# Minibinder variants against a Tat pathway signal sequence domain protein

The target is a Tat pathway signal sequence domain protein from Alphaproteobacteria.

Target sequence: MQARLIPATLTLLAATVSVAAAQETAADADPAMQAADATPALSVELNAMTPTEGACRLTFLVENRLGADLDKAVFETVLLTDEGIVDRLTLFDFRDLPQDRRRVRQFDLPNLDCGGLGQVLFNAADSCDGAGIAPGACMDALDLSSRTDVEMAG

Starting binder: MDFRERSPGYLPQRLEGRVILLPKDARTAAELREAVRDYPPEDRELVERHIEEIARAREQGIYLLDRYRQ

The predicted pose of the binder on its target:
């Protein structure tokens, strides 16, 4: 009675688990793919409010995309309380704002409780100066935002 | 009438319920004091009482034009 011998070939198939390293698609610094937005804008973001002794420090992040340098940008503003009551009328001098550069501007407002501020209204540009800058450009292209619970409007 | 149309480079500053026109480009106490030297005496005294507060604000780029109190 013939026994059939099947030769077992020991083939170690090394399964190379190709861990395809998931190609890191983390955006590198500088996806300047932010659309070259053809629409002119002067972006003003209320970035932070910091209590100081006897004052509230407002931190603005500003970017001039008007297509030319601003030599001077001064805004007339109204500060309202969180109850909607007018607190004060204030000019903020943002100074020079070079084209397509981010700038941080900080202002320590005396006798202001940061927790009591509700809104900052941008009423008008007291100054909007630069070669190739029309007088109305700052207000017309104003793009207001806030990272805080304080509303920016204009 | 808008004072800015008649007096360019000046801003109204409310001090103790009175409005004083001060030049926008004066930032320091010394510059403010010089700017008001020909003002009426009571106006100069009013500005002097507040001059350090005004100067501290302007050196930051803050112009405190009016202050509403409750």
């Amino acid at each position: 009675m013939q026994a059939r011998l099947i030769p077992a070939t020991l083939t170690l198939l090394a399964a190379t688990v190709s861990v395809a390293a998931a190609q890191e698609t983390a955006a590198d610094a500088d996806p300047a793919m932010q659309a070259a937005d053809a629409t002119p804008a002067l972006s003003v973001e209320l970035n932070a409010m910091t209590p100081t002794e006897g004052a509230c420090r407002l931190t603005f992040l500003v970017e001039n995309r008007l297509g030319a340098d601003l030599d001077k940008a001064v805004f007339e503003t109204v500060l309202l309380t969180d109850e909607g009551i007018v607190d004060r009328l204030t000019l903020f001098d943002f100074r020079d704002l070079p084209q397509d550069r981010r700038r941080v501007r900080q202002f320590d407002l005396p006798n202001l409780d940061c927790g009591g501020l509700g809104q900052v209204l941008f009423n008008a540009a007291d100054s909007c100066d630069g070669a190739g800058i029309a007088p109305g450009a700052c207000m017309d292209a104003l793009d207001l935002s806030s990272r805080t619970d304080v509303e920016m409007a204009g | 009438m808008d004072f800015r149309e008649r007096s360019p480079g000046y801003l109204p500053q409310r001090l103790e319920g009175r409005v004083i026109l001060l030049p926008k480009d004066a930032r320091t106490a010394a510059e403010l004091r010089e700017a008001v030297r020909d003002y009426p005496p009571e106006d100069r005294e009013l500005v002097e009482r507040h001059i350090e507060e005004i100067a501290r604000a302007r050196e930051q780029g803050i112009y405190l034009l009016d202050r509403y109190r409750q």

All structures and shifts in binding described here are computed, not measured.

## The binder's third strand and second helix

Upon Arg67Asp + Tyr68Gln, the binder is predicted to form the complex less readily, and its pose becomes uncertain. In the template (the best design so far), Tyr68 lies against target Val86 and Asp87, pairing backbones with the latter. Asp67 would remove a like charge near target Arg88, but losing the aromatic ring may cost more.

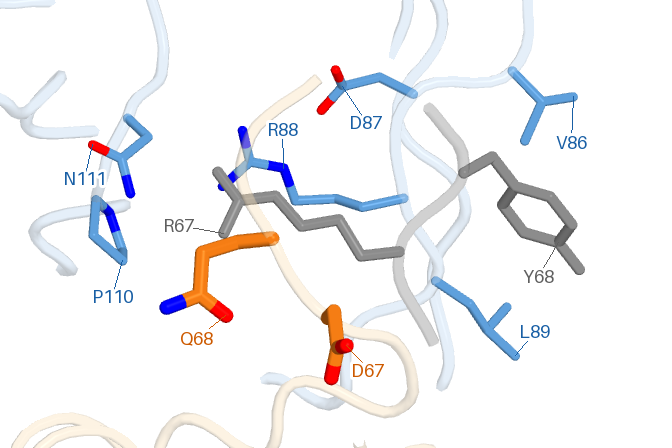
Arg67Asp + Tyr68Gln laid onto the template's pose near target Val86, Asp87 and Arg88, with old side chains gray, new ones orange and target residues blue. Throughout, dashed lines are the polar contacts of just the one model drawn; the description keeps to bonds found in a majority of the models.

With Gln60Met + Tyr63Asn, the binder is predicted to bind far less avidly, and the model cannot place it reliably. Binder Gln60 hydrogen-bonds to the backbone of target Asp108, while Tyr63 pairs with and covers target Leu91. Methionine lacks the polar amide, and asparagine offers a leucine little nonpolar surface.

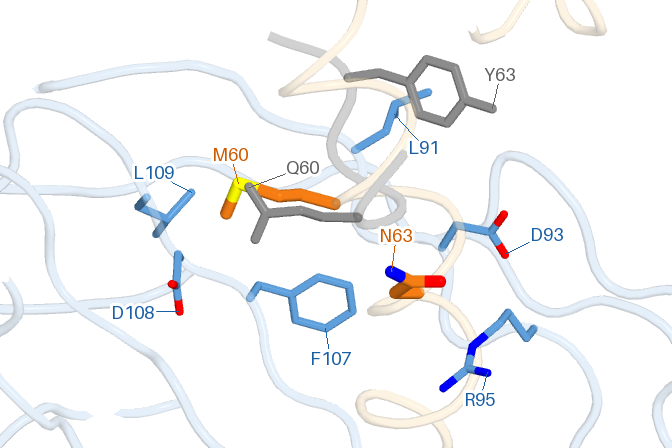
Gln60Met + Tyr63Asn laid onto the template's pose near target Leu91 and Asp108.

For the Gln60His + Tyr63Val variant, predicted affinity falls, again without a dependable pose. Valine suits a strand but probably covers less of target Leu91 than tyrosine, and histidine may fit poorly beside target Asp108.

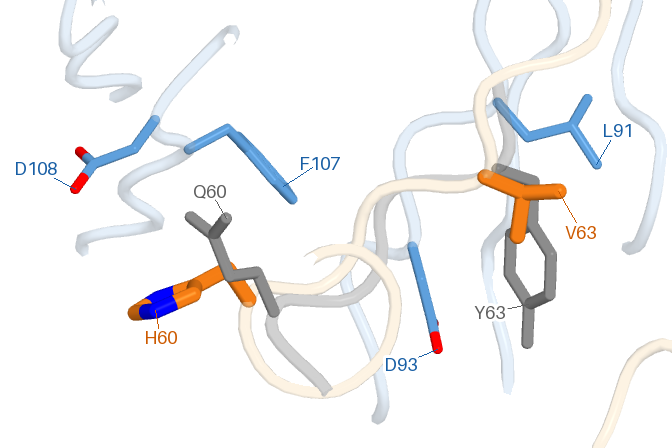
Gln60His + Tyr63Val with target Leu91, Phe107 and Asp108.

In this model, Gln60Ser + Asp66Glu appears to leave the binder far better at binding. Ser60 keeps the hydrogen bond to target Asp108 and also reaches target Phe107, while Glu66 retains backbone pairing with target Leu89. The smaller serine may let the helix sit closer: binder Glu53 now meets target Pro110 and Asn111, and binder Arg56 bonds to the backbone of target Glu53. Binder Lys24 loses its salt bridge to target Asp126. Neither change is tested alone, and both enter the template.

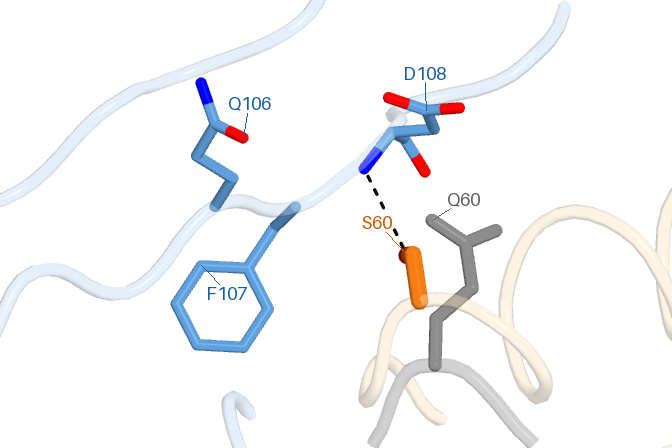
Gln60Ser with target Gln106, Phe107 and Asp108.

## The nonpolar surface around target Leu91 and Phe107

Upon Leu11Phe + Ile62Val, the modelled complex forms far less readily, with no trustworthy pose. Binder Leu11 rests on target Leu91, and Ile62 on target Thr90, Phe92, Phe107 and Leu109. The ring could crowd the first site, or valine could underfill the second.

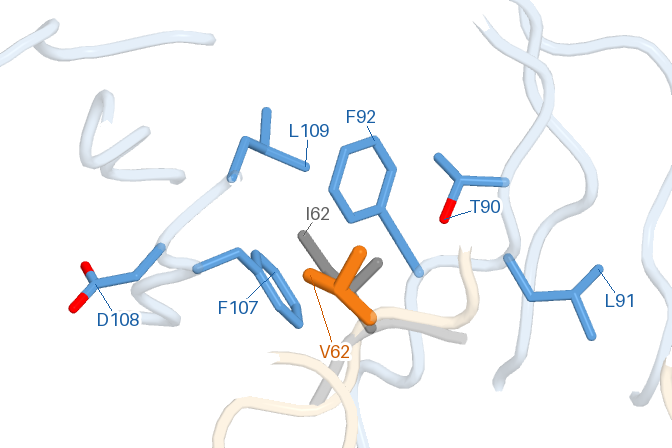
Ile62Val with target Thr90, Phe92, Phe107 and Leu109.

With Leu11Phe + Gln13Val + Ile62Val, the binder is expected to bind far less avidly than the template, and its placement stays unresolved. Binder Gln13 has no lasting target contact, and replacing it does not rescue the other changes.

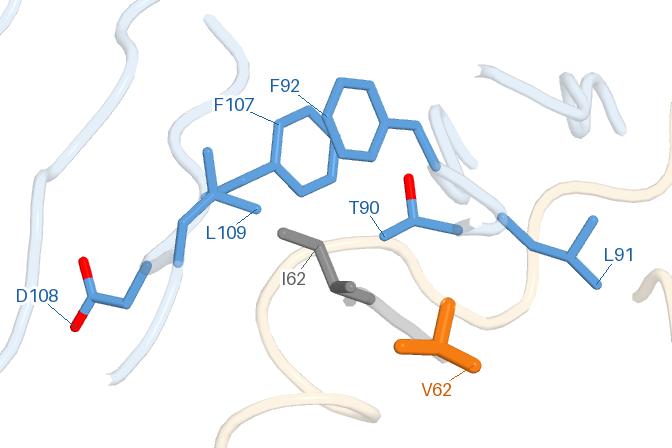
Ile62Val laid onto the template's pose near target Phe92, Phe107 and Leu109.

For the Leu11Phe + Arg58Asn + Ser60Gln variant, predicted affinity falls sharply and the pose is uncertain. Binder Arg58 makes no steady contact, so suspicion falls on the longer glutamine beside target Phe107 and Asp108, and on Phe11, common to this and the previous two losses.

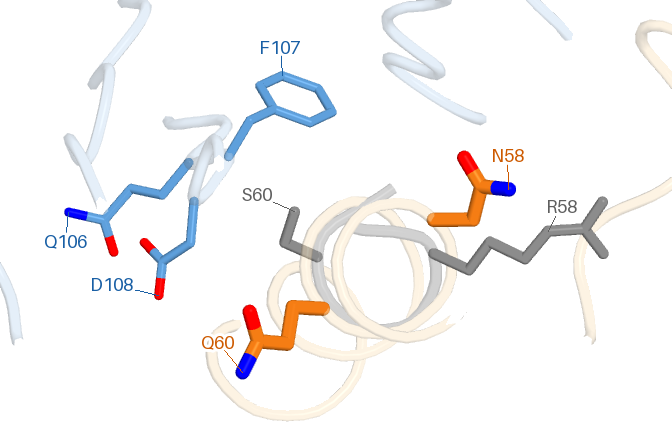
Arg58Asn + Ser60Gln with target Gln106, Phe107 and Asp108.

In this model, Ser7Arg + Ile62Val appears to leave the binder better at binding, and it becomes the template. Val62 keeps target Thr90, Phe92 and Phe107 but lets go of Leu109, and binder Tyr68 leaves target Leu89. Position 7 has no steady contact before or after, so contacts do not explain the gain. Valine is evidently tolerated, which points to Phe11 in the earlier losses.

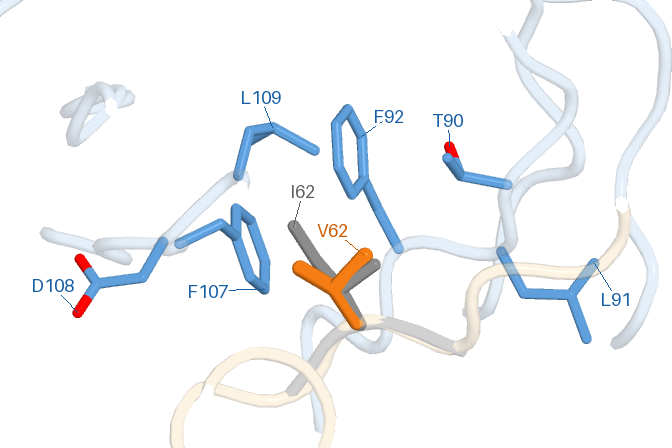
Ile62Val with target Thr90, Phe92, Phe107 and Leu109.

## The helix contact and the paired strands

Upon Arg56Thr + Ser60Gln + Glu66Phe, the complex is predicted to form far less readily. Binder Arg56 hydrogen-bonds to target Thr52 and Glu53, lies against Pro110 and forms a salt bridge with Asp108, despite the like charge of target Arg57 nearby. Short, neutral threonine keeps none of this. Gln60 loses target Phe107, and Phe66 only grazes target Leu89, without backbone pairing. The returning bridge from binder Lys24 to target Asp126 does not compensate.

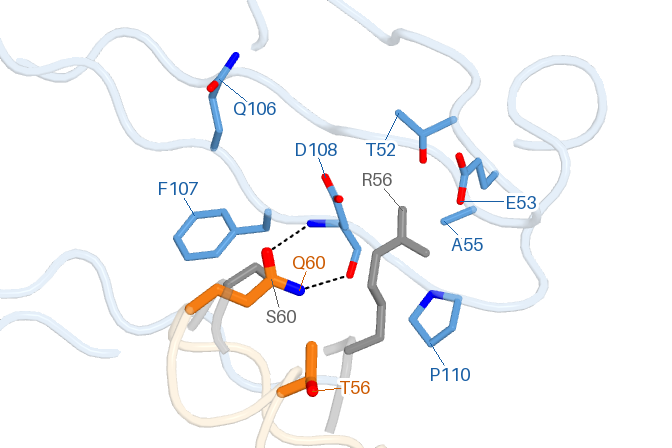
Arg56Thr + Ser60Gln with target Thr52, Glu53, Phe107, Asp108 and Pro110.

With Gly61Asp + Val62Met, the binder is expected to bind far less avidly, and no clear pose emerges. Binder Gly61, in the loop before the strand, pairs backbones with target Asp93. Aspartate would restrict that turn and bring like charges together, while methionine may be too long against target Phe92 and Phe107.

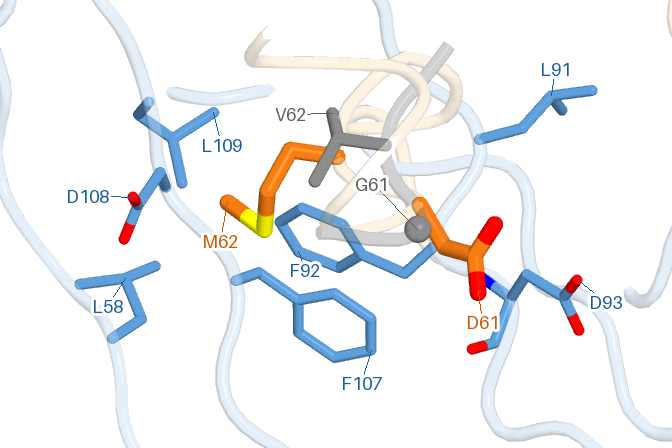
Gly61Asp + Val62Met laid onto the template's pose near target Phe92, Asp93 and Phe107.

For the Arg56Val + Leu65Pro + Glu66Phe variant, computed affinity falls and the binder shifts. Val56 loses arginine's contacts, and binder Glu53 and Ala57 leave target Pro110. Leu65 pairs with target Leu89 and covers Leu89 and Leu91; proline, lacking an amide hydrogen, instead meets target Arg88 and Pro110. Phe66 also loses its pairing with Leu89, suggesting a strand out of register.

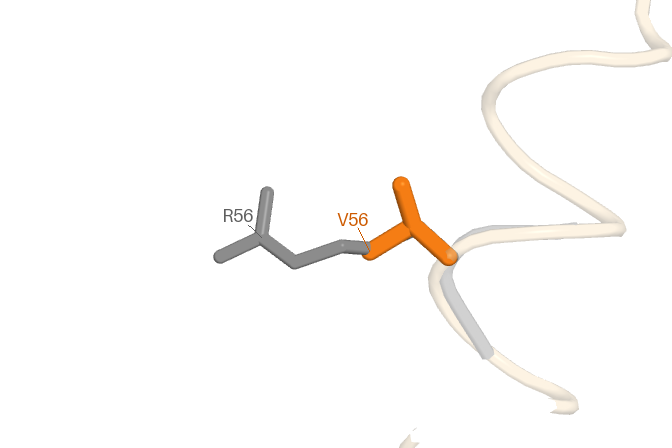
Arg56Val, with the old binder laid onto the new pose and no target residue near enough to draw.

In this model, Tyr63Arg + Arg69Lys appears to leave the binder far worse at binding, with its position in doubt. Binder Arg69 touches target Ile85, and lysine is a conservative replacement. Putting a charge in place of the ring over target Leu91 seems the likelier cause.

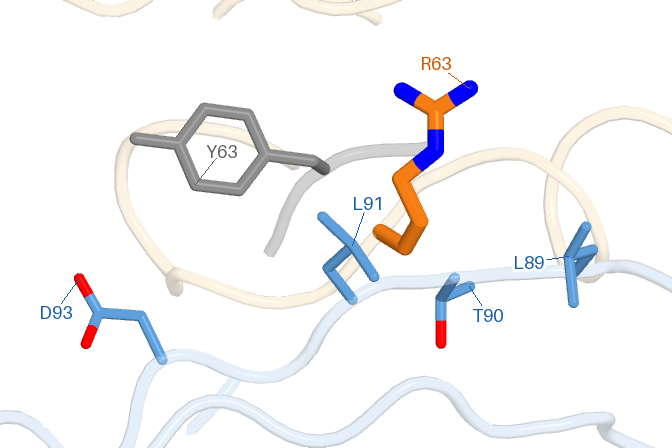
Tyr63Arg laid onto the template's pose near target Leu89, Thr90 and Leu91.

Upon Leu11Met + Ala57Lys, the modelled complex forms far less readily and has no settled pose. Binder Ala57 sits against target Pro110, where a long, charged lysine may not fit. Flexible methionine may also cover target Leu91 less well than leucine.

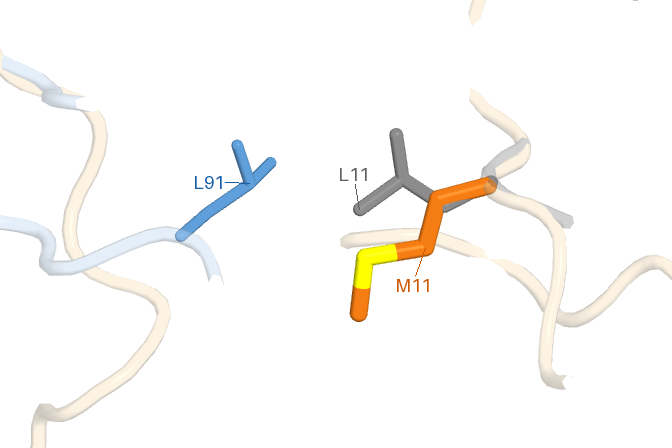
Leu11Met laid onto the template's pose beside target Leu91.

With Arg56Ala + Ala57Pro + Arg69Pro, the binder is expected to bind far less avidly, and its pose is unreliable. Alanine cannot replace arginine's salt bridge to target Asp108. Pro57 probably distorts the helix at target Pro110, and Pro69 may disturb the contact with target Ile85.

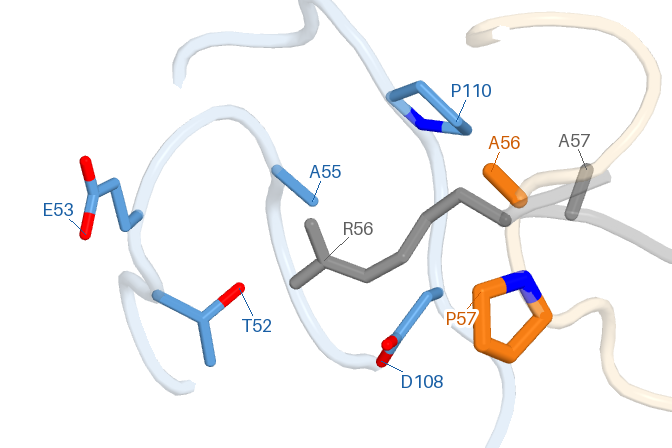
Arg56Ala + Ala57Pro laid onto the template's pose near target Thr52, Glu53, Asp108 and Pro110.

For the Arg6Lys + Arg67Leu variant, predicted affinity falls. Binder Arg6 brushes target Asp126, whereas lysine holds no contact. Leu67 still lies against target Arg88 and removes the like charge, so contacts explain this loss poorly.

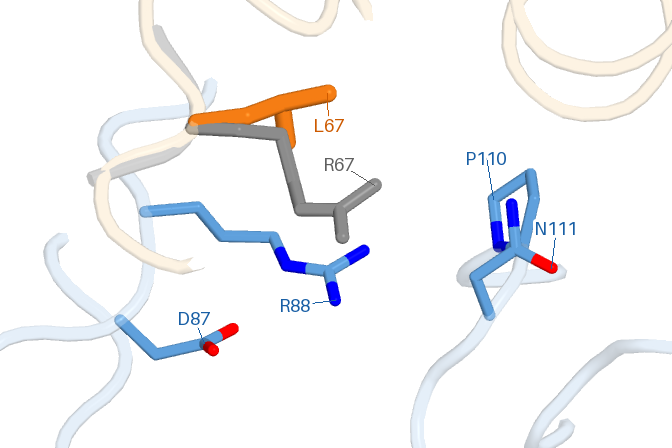
Arg67Leu with target Asp87 and Arg88.

In this model, Leu65Val + Tyr68His appears to leave the binder far worse at binding. Backbone pairing survives at both positions, but Val65 no longer reaches target Leu91, and His68 packs against target Val86 without Asp87. Binder Arg56 also leaves target Pro110. Pairing alone seems insufficient without side chains large enough to cover the target's strand.

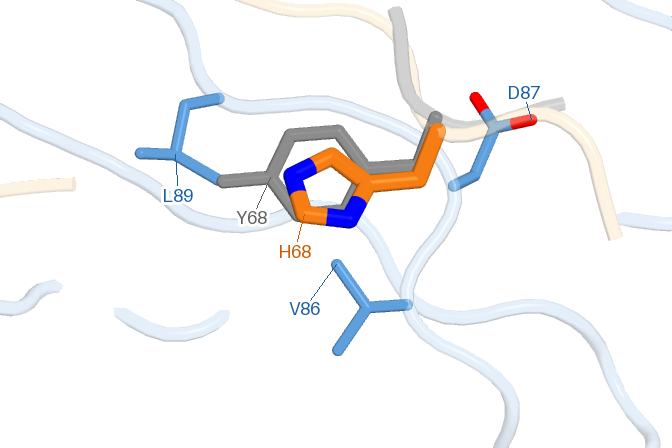
Tyr68His with target Val86, Asp87 and Leu89.

## The entry to the third strand

Upon Ser60Lys + Leu64Pro, the complex is predicted to form far less readily, and the binder cannot be placed with confidence. Lysine may overfill the space Ser60 occupies beside target Phe107 and Asp108, despite its favorable charge. Binder Leu64 only skims target Arg88 to Thr90 and Pro110, so proline would more likely harm the strand's backbone than its packing.

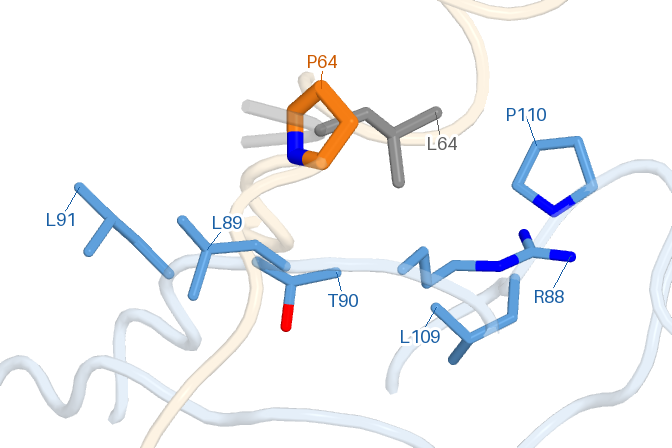
Ser60Lys + Leu64Pro, shown at position 64 on the template's pose near target Arg88, Leu89, Thr90 and Pro110.

With Gln13Val + Ala29Glu + Val62Ala, the binder is predicted to bind more avidly, and all three changes are kept. Ala62 retains target Phe92 and Phe107 but gives up Thr90, which now hydrogen-bonds to the backbone of binder Tyr63. Binder Tyr68 regains target Leu89. A smaller side chain may let the strands settle together, although positions 13 and 29, without steady target contacts, could contribute through the fold.

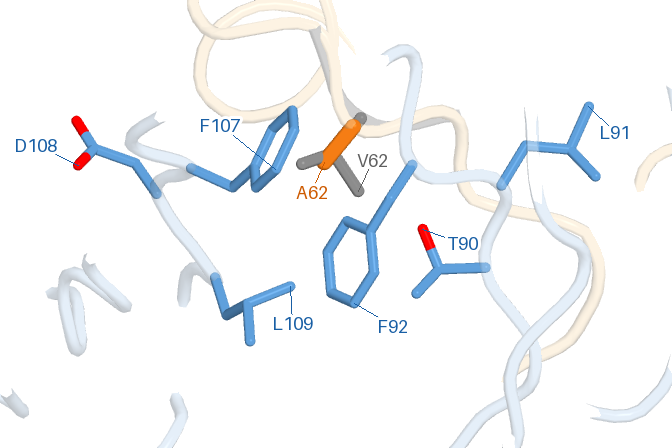
Val62Ala with target Thr90, Phe92 and Phe107.

## The whole interface

That variant is the best overall, with a confidently modelled interface and predicted binding far better than at the start. It carries Ser7Arg + Gln13Val + Ala29Glu + Gln60Ser + Ile62Ala + Asp66Glu.

Final binder: MDFRERRPGYLPVRLEGRVILLPKDARTEAELREAVRDYPPEDRELVERHIEEIARARESGAYLLERYRQ

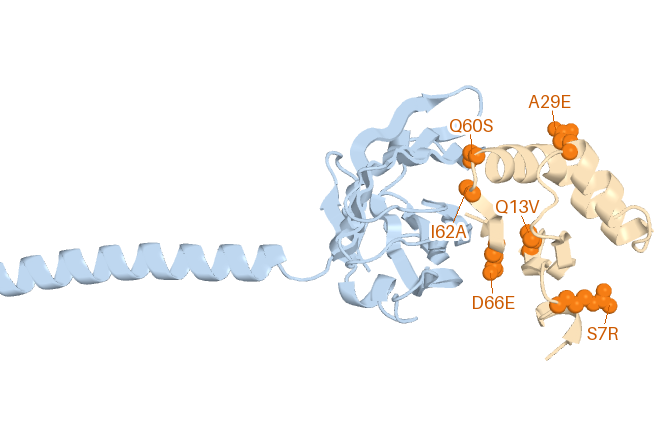
The final complex, with the target pale blue, the binder pale orange and side chains that differ from the start as orange spheres.

The predictions favor a binder whose backbone, from Gly61 to Tyr68, pairs with target Asp93, Leu91, Leu89 and Asp87. Substantial nonpolar side chains cover that strand: binder Leu11, Tyr63 and Leu65 on target Leu91, and Tyr68 over target Val86 to Leu89. On the helix, they favor a long, positive Arg56 reaching target Asp108, Thr52 and Glu53, supported by binder Glu53 at target Pro110 and Asn111.

Small residues suit the close approach to target Phe92, Phe107, Asp108 and Pro110: binder Ala57, Ser60, Gly61 and Ala62. The predictions disfavor bulk there, proline in the helix or strand, phenylalanine at 11 or 66, and smaller or charged replacements for the tyrosines. Removing the like charge at 67 brings no predicted gain in either variant tried. Because every variant combines changes, these preferences for single positions remain inferences.